# Design review: a nanobody against a Bacillales DUF5348 domain-containing protein

The site on this DUF5348 domain-containing protein from Bacillales posed a problem of mixed chemistry. Its strands carried isoleucine, valine and tryptophan alongside charged residues, and its loops were rich in glutamine. A binder had to cover the nonpolar surface without leaving buried polar groups short of partners. All structures and binding effects here were computed, and none was measured experimentally.

Target sequence: MSRGILVFDQSEQEWRAWIGQEAYYIVQGDTFELRVQNRYFRAFLEKDWEWFVTLNYEVVFTLHPQEVYKIRINKQHHMKVGTPF

Starting nanobody: EVQLLESGGGEVQPGGSLRLSCAASGFTISTYNMSWYRQAPGKQREWVSTIFWQGYGQYAESVKGRFTISRDNAKNTLYLQMSSLRAEDTAVYYCATPGGPSSTRASPGDMAYWGQGTLVTVKP

Backbone model:
Amino acid sequence: MSRGILVFDQSEQEWRAWIGQEAYYIVQGDTFELRVQNRYFRAFLEKDWEWFVTLNYEVVFTLHPQEVYKIRINKQHHMKVGTPF
Amino acid sequence: EVQLLESGGGEVQPGGSLRLSCAASGFTISTYNMSWYRQAPGKQREWVSTIFWQGYGQYAESVKGRFTISRDNAKNTLYLQMSSLRAEDTAVYYCATPGGPSSTRASPGDMAYWGQGTLVTVKP
């Protein structure tokens, strides 16, 4: 698991994980770990009218595009932005 | 037309401070990710810092704790406050942006707009 930030890309209307200078796609149906109050929770990303994650299969947590979140990801589970397939 | 104009470079002693400015025109900087890069003679251009459109600053390890990226949205200007300067910080400093709210482009080849650069020289 690599530590990074979750940042909303406003032109693509999608989330990205930034690990150092590398960016990874984070799309609906993806899982990662979201840091809340110094603890990491399994987060499952979805969108209805707003972006949200379901934390630990139980709790809905709304994601706001103007916020930056601390996360952990497994790089092998996400496509790197700007690399050919 | 997008333009980026850097200023504030100069000569400084080791341990000194400088503030670089990047005046932007043709777009609103608070809606885009903005970055600083630098290039020392004979070296590849390297990333220094990014301020994301949300206001979050990120830094290369070599400058963490010494450099602070910021912006003044009313003046449409990006800043880099540099302190505890070292000889290895000598370089031409550039501001850059991907040219839209695309936050996913981090390499120099992904930047759509570049300033002309401002020289920072830290004396030995």

Residues are numbered sequentially along each chain, not by an antibody scheme. In the starting model, the nanobody's CDR2 placed Phe52 against target Ile5, Val7 and Trp18, and Tyr56 against target Ile5 and Val68, while its Trp53 and Gln54 hydrogen-bonded to the target backbone. Framework Trp47 met target Gln21, and CDR3 contributed Thr104 and Ala106. Each variant carried mutations in the template, meaning the best nanobody so far.

1. S107G came out behind the starting design in the prediction. Binder Ser107 had no persistent target contact, yet the glycine variant could not be placed reliably. The contacts did not explain this, although glycine may have loosened CDR3.

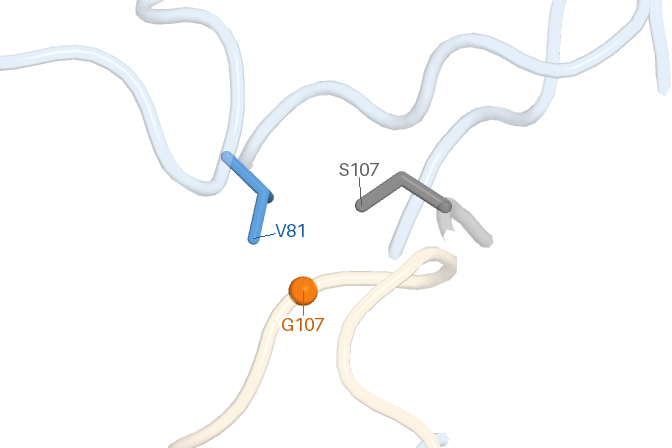
S107G is overlaid on the template's pose near target Val81, with the old side chain gray, the new one orange and target residues blue. Here and below, any dashes link polar atoms that lie close in one sampled model; the text counts only contacts that most of the models share.

2. S103P reduced predicted binding. Binder Ser103 had only grazed target Asp9 and Trp18, and no dependable pose emerged with proline. Proline restricts the backbone and lacks an amide hydrogen, which may have suited this version of the loop poorly.

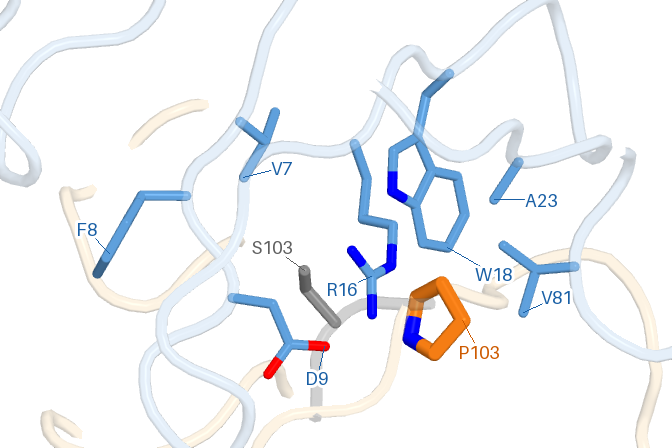
S103P is overlaid on the template's pose near target Asp9, Arg16 and Trp18.

3. S103P+T104A was predicted to destabilize the complex. Binder Thr104 had rested against target Asp9 and Arg16, and the variant's binding geometry was uncertain. Since S103P alone had also fallen behind, the alanine could not be blamed.

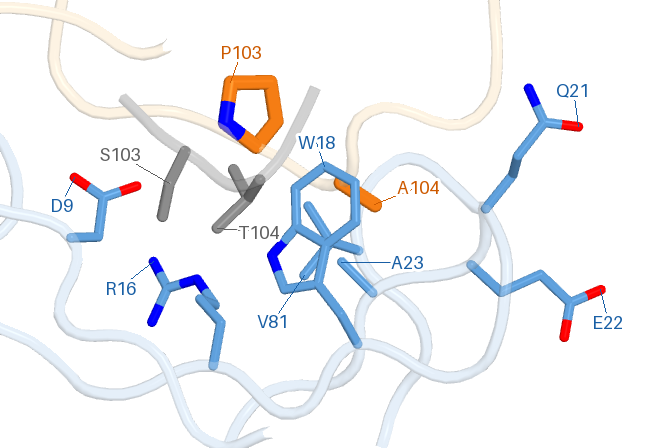
S103P+T104A is shown in the template's pose with target Asp9, Arg16, Trp18 and Val81.

4. With W53F+S103I, predicted binding was reduced. Binder Trp53 had hydrogen-bonded to the backbone of target Phe8 and lain against Gln10, Pro65 and Gln66. Phenylalanine lacks the indole NH needed for that bond, but the variant had no reliable pose, and the isoleucine could also have been responsible.

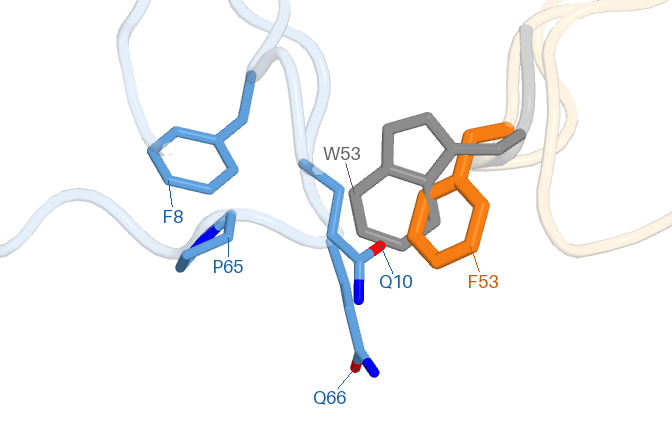
W53F is superimposed on the template's pose among target Phe8, Gln10, Pro65 and Gln66.

5. R105Y+A106S came out behind in the prediction. Binder Arg105 had barely reached target Trp18, whereas Ala106 sat against Trp18 and Gln21. A hydroxyl may have been unwelcome beside the target's indole, but the complex was too uncertain to show it, and the mutations were not separated here.

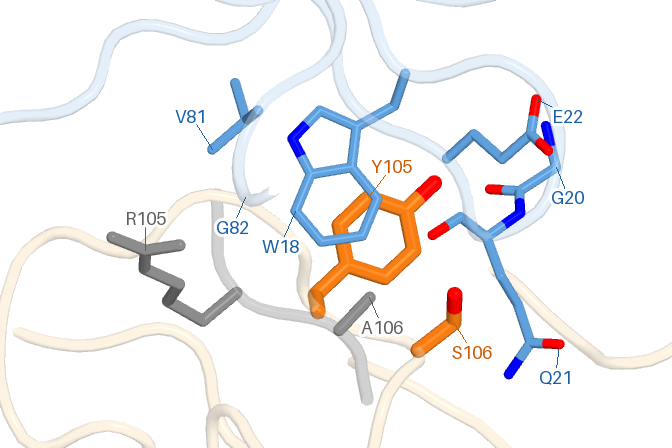
R105Y+A106S is overlaid on the template's pose near target Trp18, Gln21 and Val81.

6. W53H+P101S was predicted to destabilize the complex. Histidine offered less surface than binder Trp53 had presented to the target loops, and serine replaced a proline that skimmed target Asp9, Gln10 and Ser11. With no trustworthy pose, lost packing remained only a possible cause.

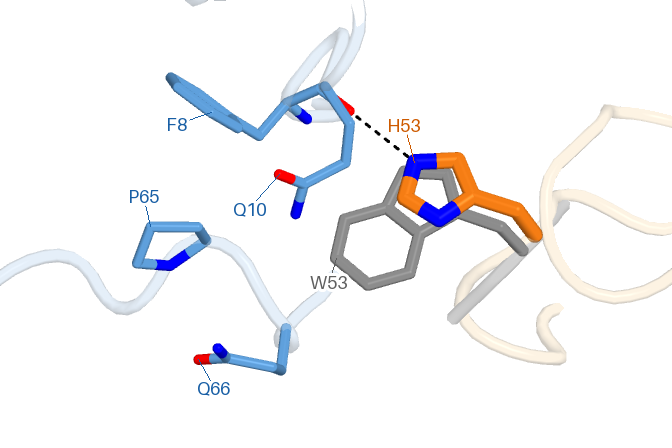
W53H is shown with target Phe8, Gln10, Pro65 and Gln66.

7. R105Y alone reduced predicted binding. The nanobody again lacked a well-defined placement, which the arginine's faint contact with target Trp18 did not explain. The tyrosine could therefore have accounted for variant 5 without any harm from A106S.

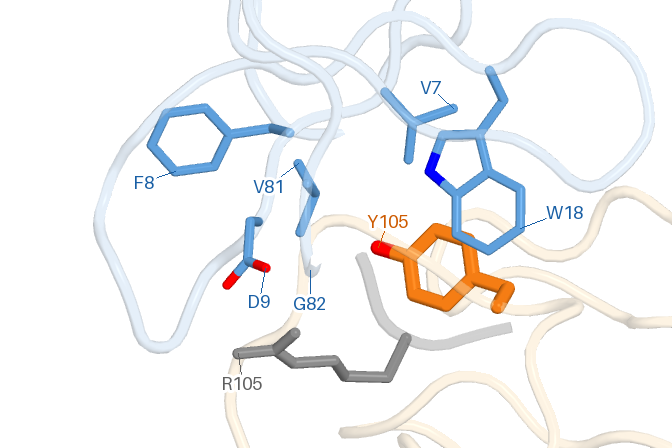
R105Y is shown in the template's pose near target Asp9, Trp18 and Val81.

8. Q58H+P101Y came out ahead in the prediction and became the template. Binder Gln58 had only brushed target Ile5, Trp18 and Gly20, whereas His58 packed against Ile5 and Gly20 and hydrogen-bonded to the Gly20 backbone. Binder Tyr101 made only light contact with target Ser11 and Glu12. Elsewhere, binder Trp47 gained packing against target Gly20, and binder Ser103 a hydrogen bond to target Asp9. Histidine offered the more visible explanation, but neither mutation was tested alone.

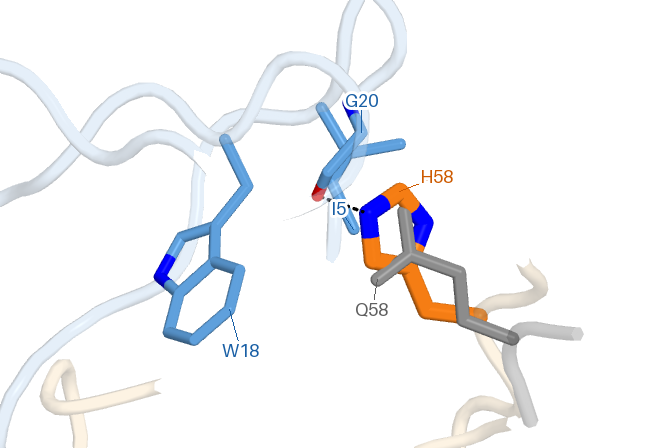
Q58H is shown with target Ile5, Trp18 and Gly20.

9. S103P, on this new template, left predicted binding essentially unchanged and was not kept. Binder Ser103 gave up its hydrogen bonding to target Asp9, and proline merely grazed Asp9 and Trp18. Those bonds apparently added little net stability, and the contrast with variant 2 suggested that proline's cost depended on the surrounding sequence.

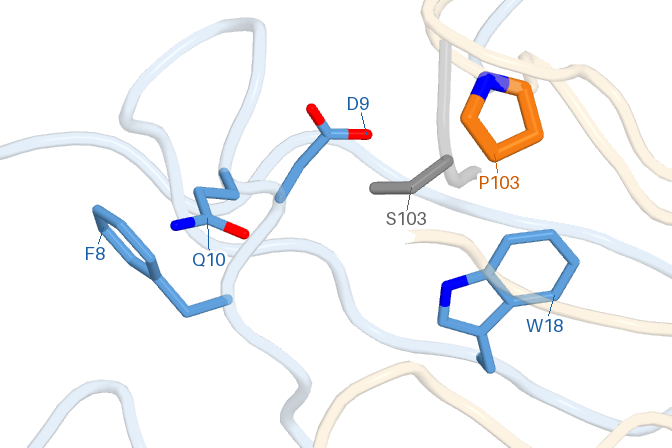
S103P is shown with target Phe8, Asp9, Gln10 and Trp18.

10. Q54W+T104F greatly reduced predicted binding. Binder Gln54 had bonded to the backbone of target Phe8 and Pro65 while lying against Gln66 and Val68. Binder Thr104 had made a backbone hydrogen bond to target Asp9 and touched Arg16. No credible pose remained, perhaps because one or both rings were too bulky for these positions.

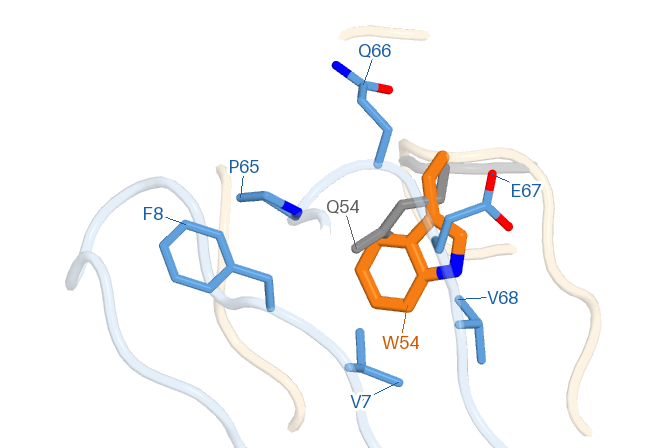
Q54W is overlaid on the template's pose among target Phe8, Pro65, Gln66 and Val68.

11. T104A+R105G was predicted to stabilize the complex, and both mutations were carried forward. Binder Ala104 packed against target Val81 in place of threonine's contacts with Asp9 and Arg16, while Gly105 only skirted target Trp18, Gln21 and Ala23. The hydrogen bond from binder Ala106 to target Gln21 became backbone-to-backbone. Smaller residues plausibly let CDR3 settle differently, though the credit belonged to the pair.

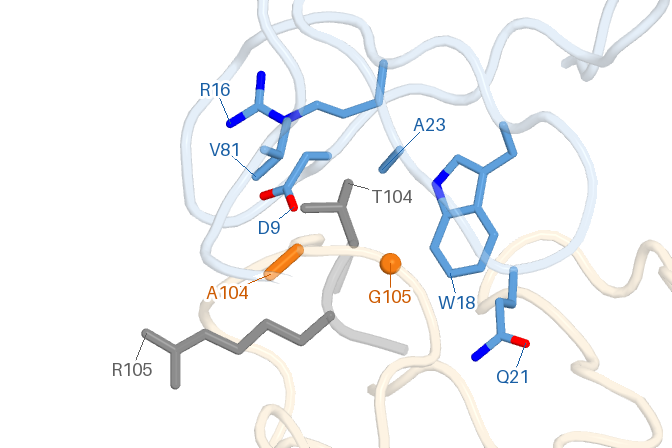
T104A+R105G is shown with target Asp9, Arg16, Trp18, Gln21 and Val81.

12. H58F came out behind the template in the prediction. Binder Phe58 kept the packing against target Ile5 and Gly20 and added Trp18, and binder Trp53 gained contact with target Phe8. However, the hydrogen bond to the Gly20 backbone disappeared, suggesting that it was worth more than the extra nonpolar contact.

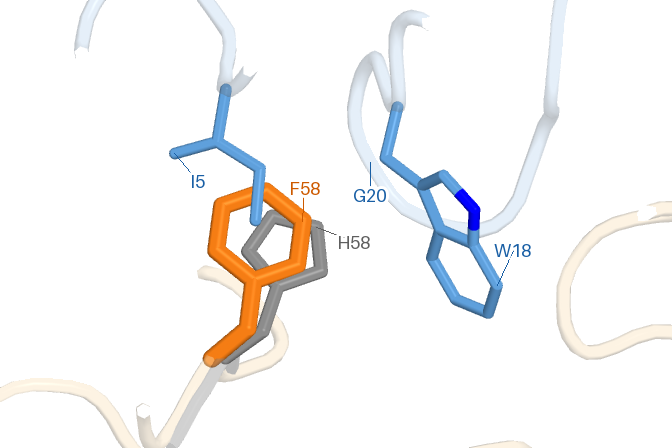
H58F is shown beside target Ile5, Trp18 and Gly20.

13. With S103V+A104W, predicted binding was reduced. Binder Ser103, by now only loosely engaged, gave way to a valine against target Glu12. Binder Trp104 extended beyond target Val81 to Gly82, Thr83 and Pro84. The broader contact did not explain the loss, though loop displacement or a nonpolar group beside a carboxylate might have carried a cost.

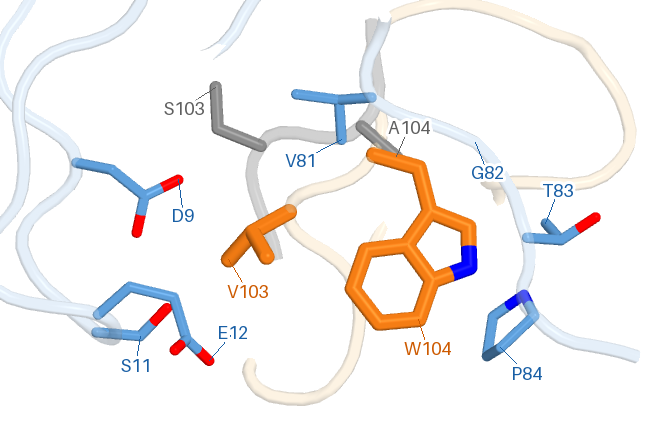
S103V+A104W is shown with target Glu12, Val81, Gly82, Thr83 and Pro84.

14. Q54M improved predicted binding and entered the template. Binder Met54 still lay against target Gln66 and Val68, without glutamine's hydrogen bonds to the Phe8 and Pro65 backbone. Those bonds may not have repaid the cost of stripping water from an amide. Methionine is cheaper to bury, and is slimmer and more flexible than the tryptophan in variant 10.

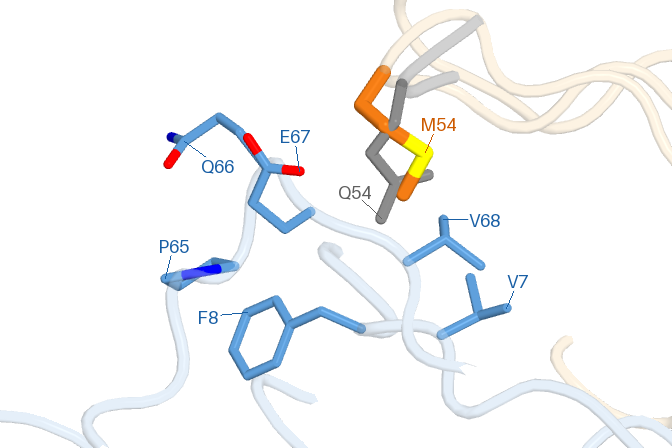
Q54M is shown with target Phe8, Pro65, Gln66 and Val68.

15. F52L+G105R came out far behind in the prediction. Binder Phe52 had covered target Ile5, Val7 and Trp18, whereas Gly105 made only glancing contacts, and the variant could not be positioned with confidence. Leucine may have covered that patch poorly, or the restored arginine may have disturbed CDR3.

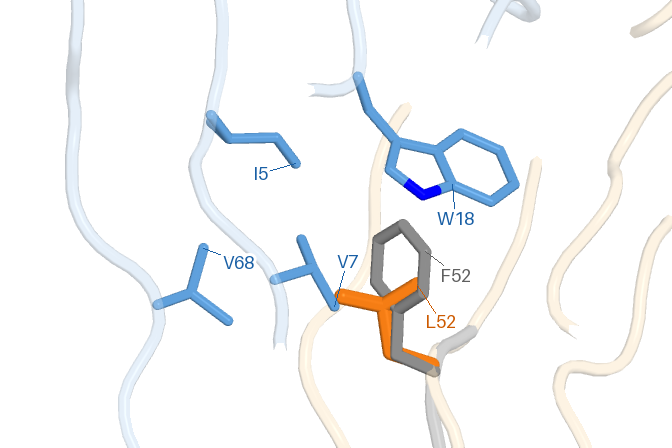
F52L is superimposed on the template's pose near target Ile5, Val7, Trp18 and Val68.

16. S102E was predicted to destabilize the complex. Binder Ser102 had lightly touched target Asp9, and glutamate added only a marginal contact with target Ser11. Repulsion between the carboxylates was a plausible cause.

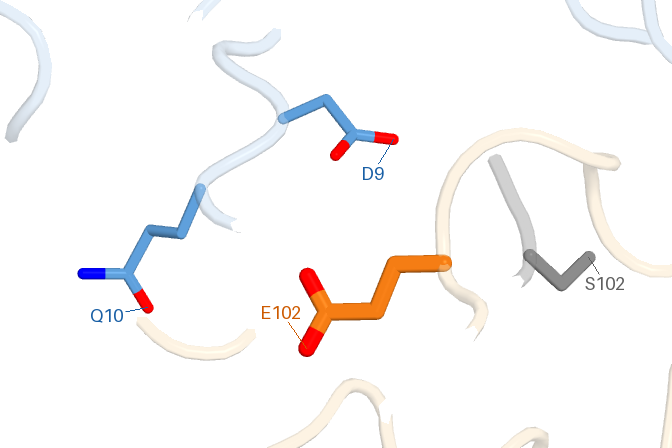
S102E is shown near target Asp9 and Gln10.

17. A106I reduced predicted binding. Binder Ile106 still packed against target Trp18 and Gln21, but the backbone-to-backbone hydrogen bond with Gln21 was lost. The larger, branched side chain probably held the main chains apart.

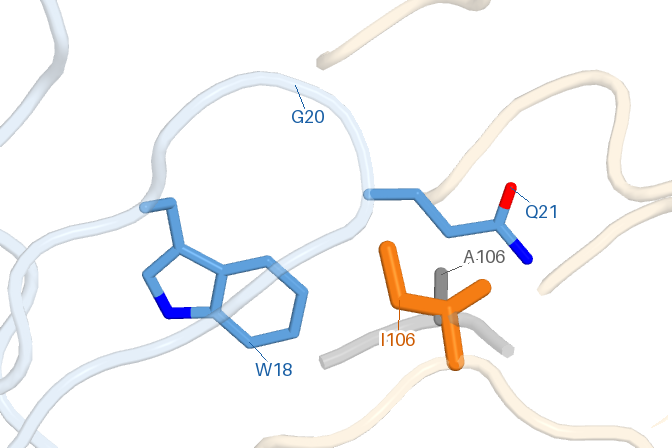
A106I is shown with target Trp18, Gly20 and Gln21.

The best design was variant 14, which carried Q54M+Q58H+P101Y+T104A+R105G. It came out far ahead of the starting nanobody in the prediction, with moderate confidence in its modelled interface.

Final nanobody: EVQLLESGGGEVQPGGSLRLSCAASGFTISTYNMSWYRQAPGKQREWVSTIFWMGYGHYAESVKGRFTISRDNAKNTLYLQMSSLRAEDTAVYYCATPGGYSSAGASPGDMAYWGQGTLVTVKP

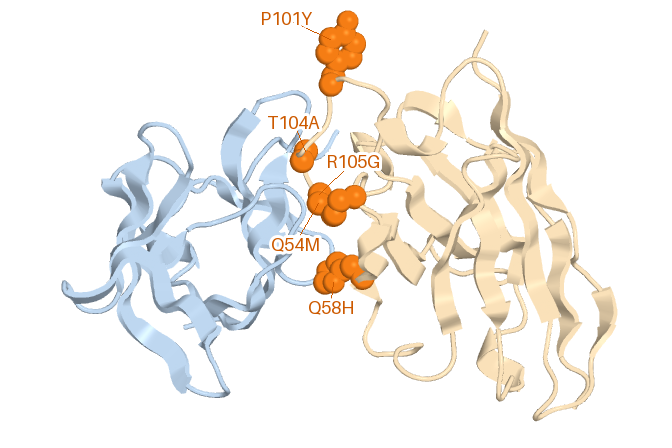
The final complex is shown with the target pale blue, the binder pale orange and the side chains that differ from the start as orange spheres.

The predictions favored a largely aromatic and nonpolar CDR2. Binder Phe52 and Tyr56 covered the target's Ile5, Val7, Trp18 and Val68, and a flexible Met54 lay against target Gln66 and Val68. Rings that could both pack and hydrogen-bond suited the exposed backbone, with binder Trp53 at target Phe8 and binder His58 at target Gly20, beside framework Trp47. Single mutations supported the choices at positions 54 and 58, whereas Phe52 and Trp53 were changed only alongside other residues, and Trp47 and Tyr56 were never varied.

In CDR3, the predictions favored small residues at positions 104 to 106, with Ala104 against target Val81 and Ala106 close enough to bond to the target's Gln21 backbone. They argued against bulky side chains in that stretch, glycine at binder position 107, an acidic residue at position 102 near target Asp9, and trading the hydrogen bond of His58 for more nonpolar contact.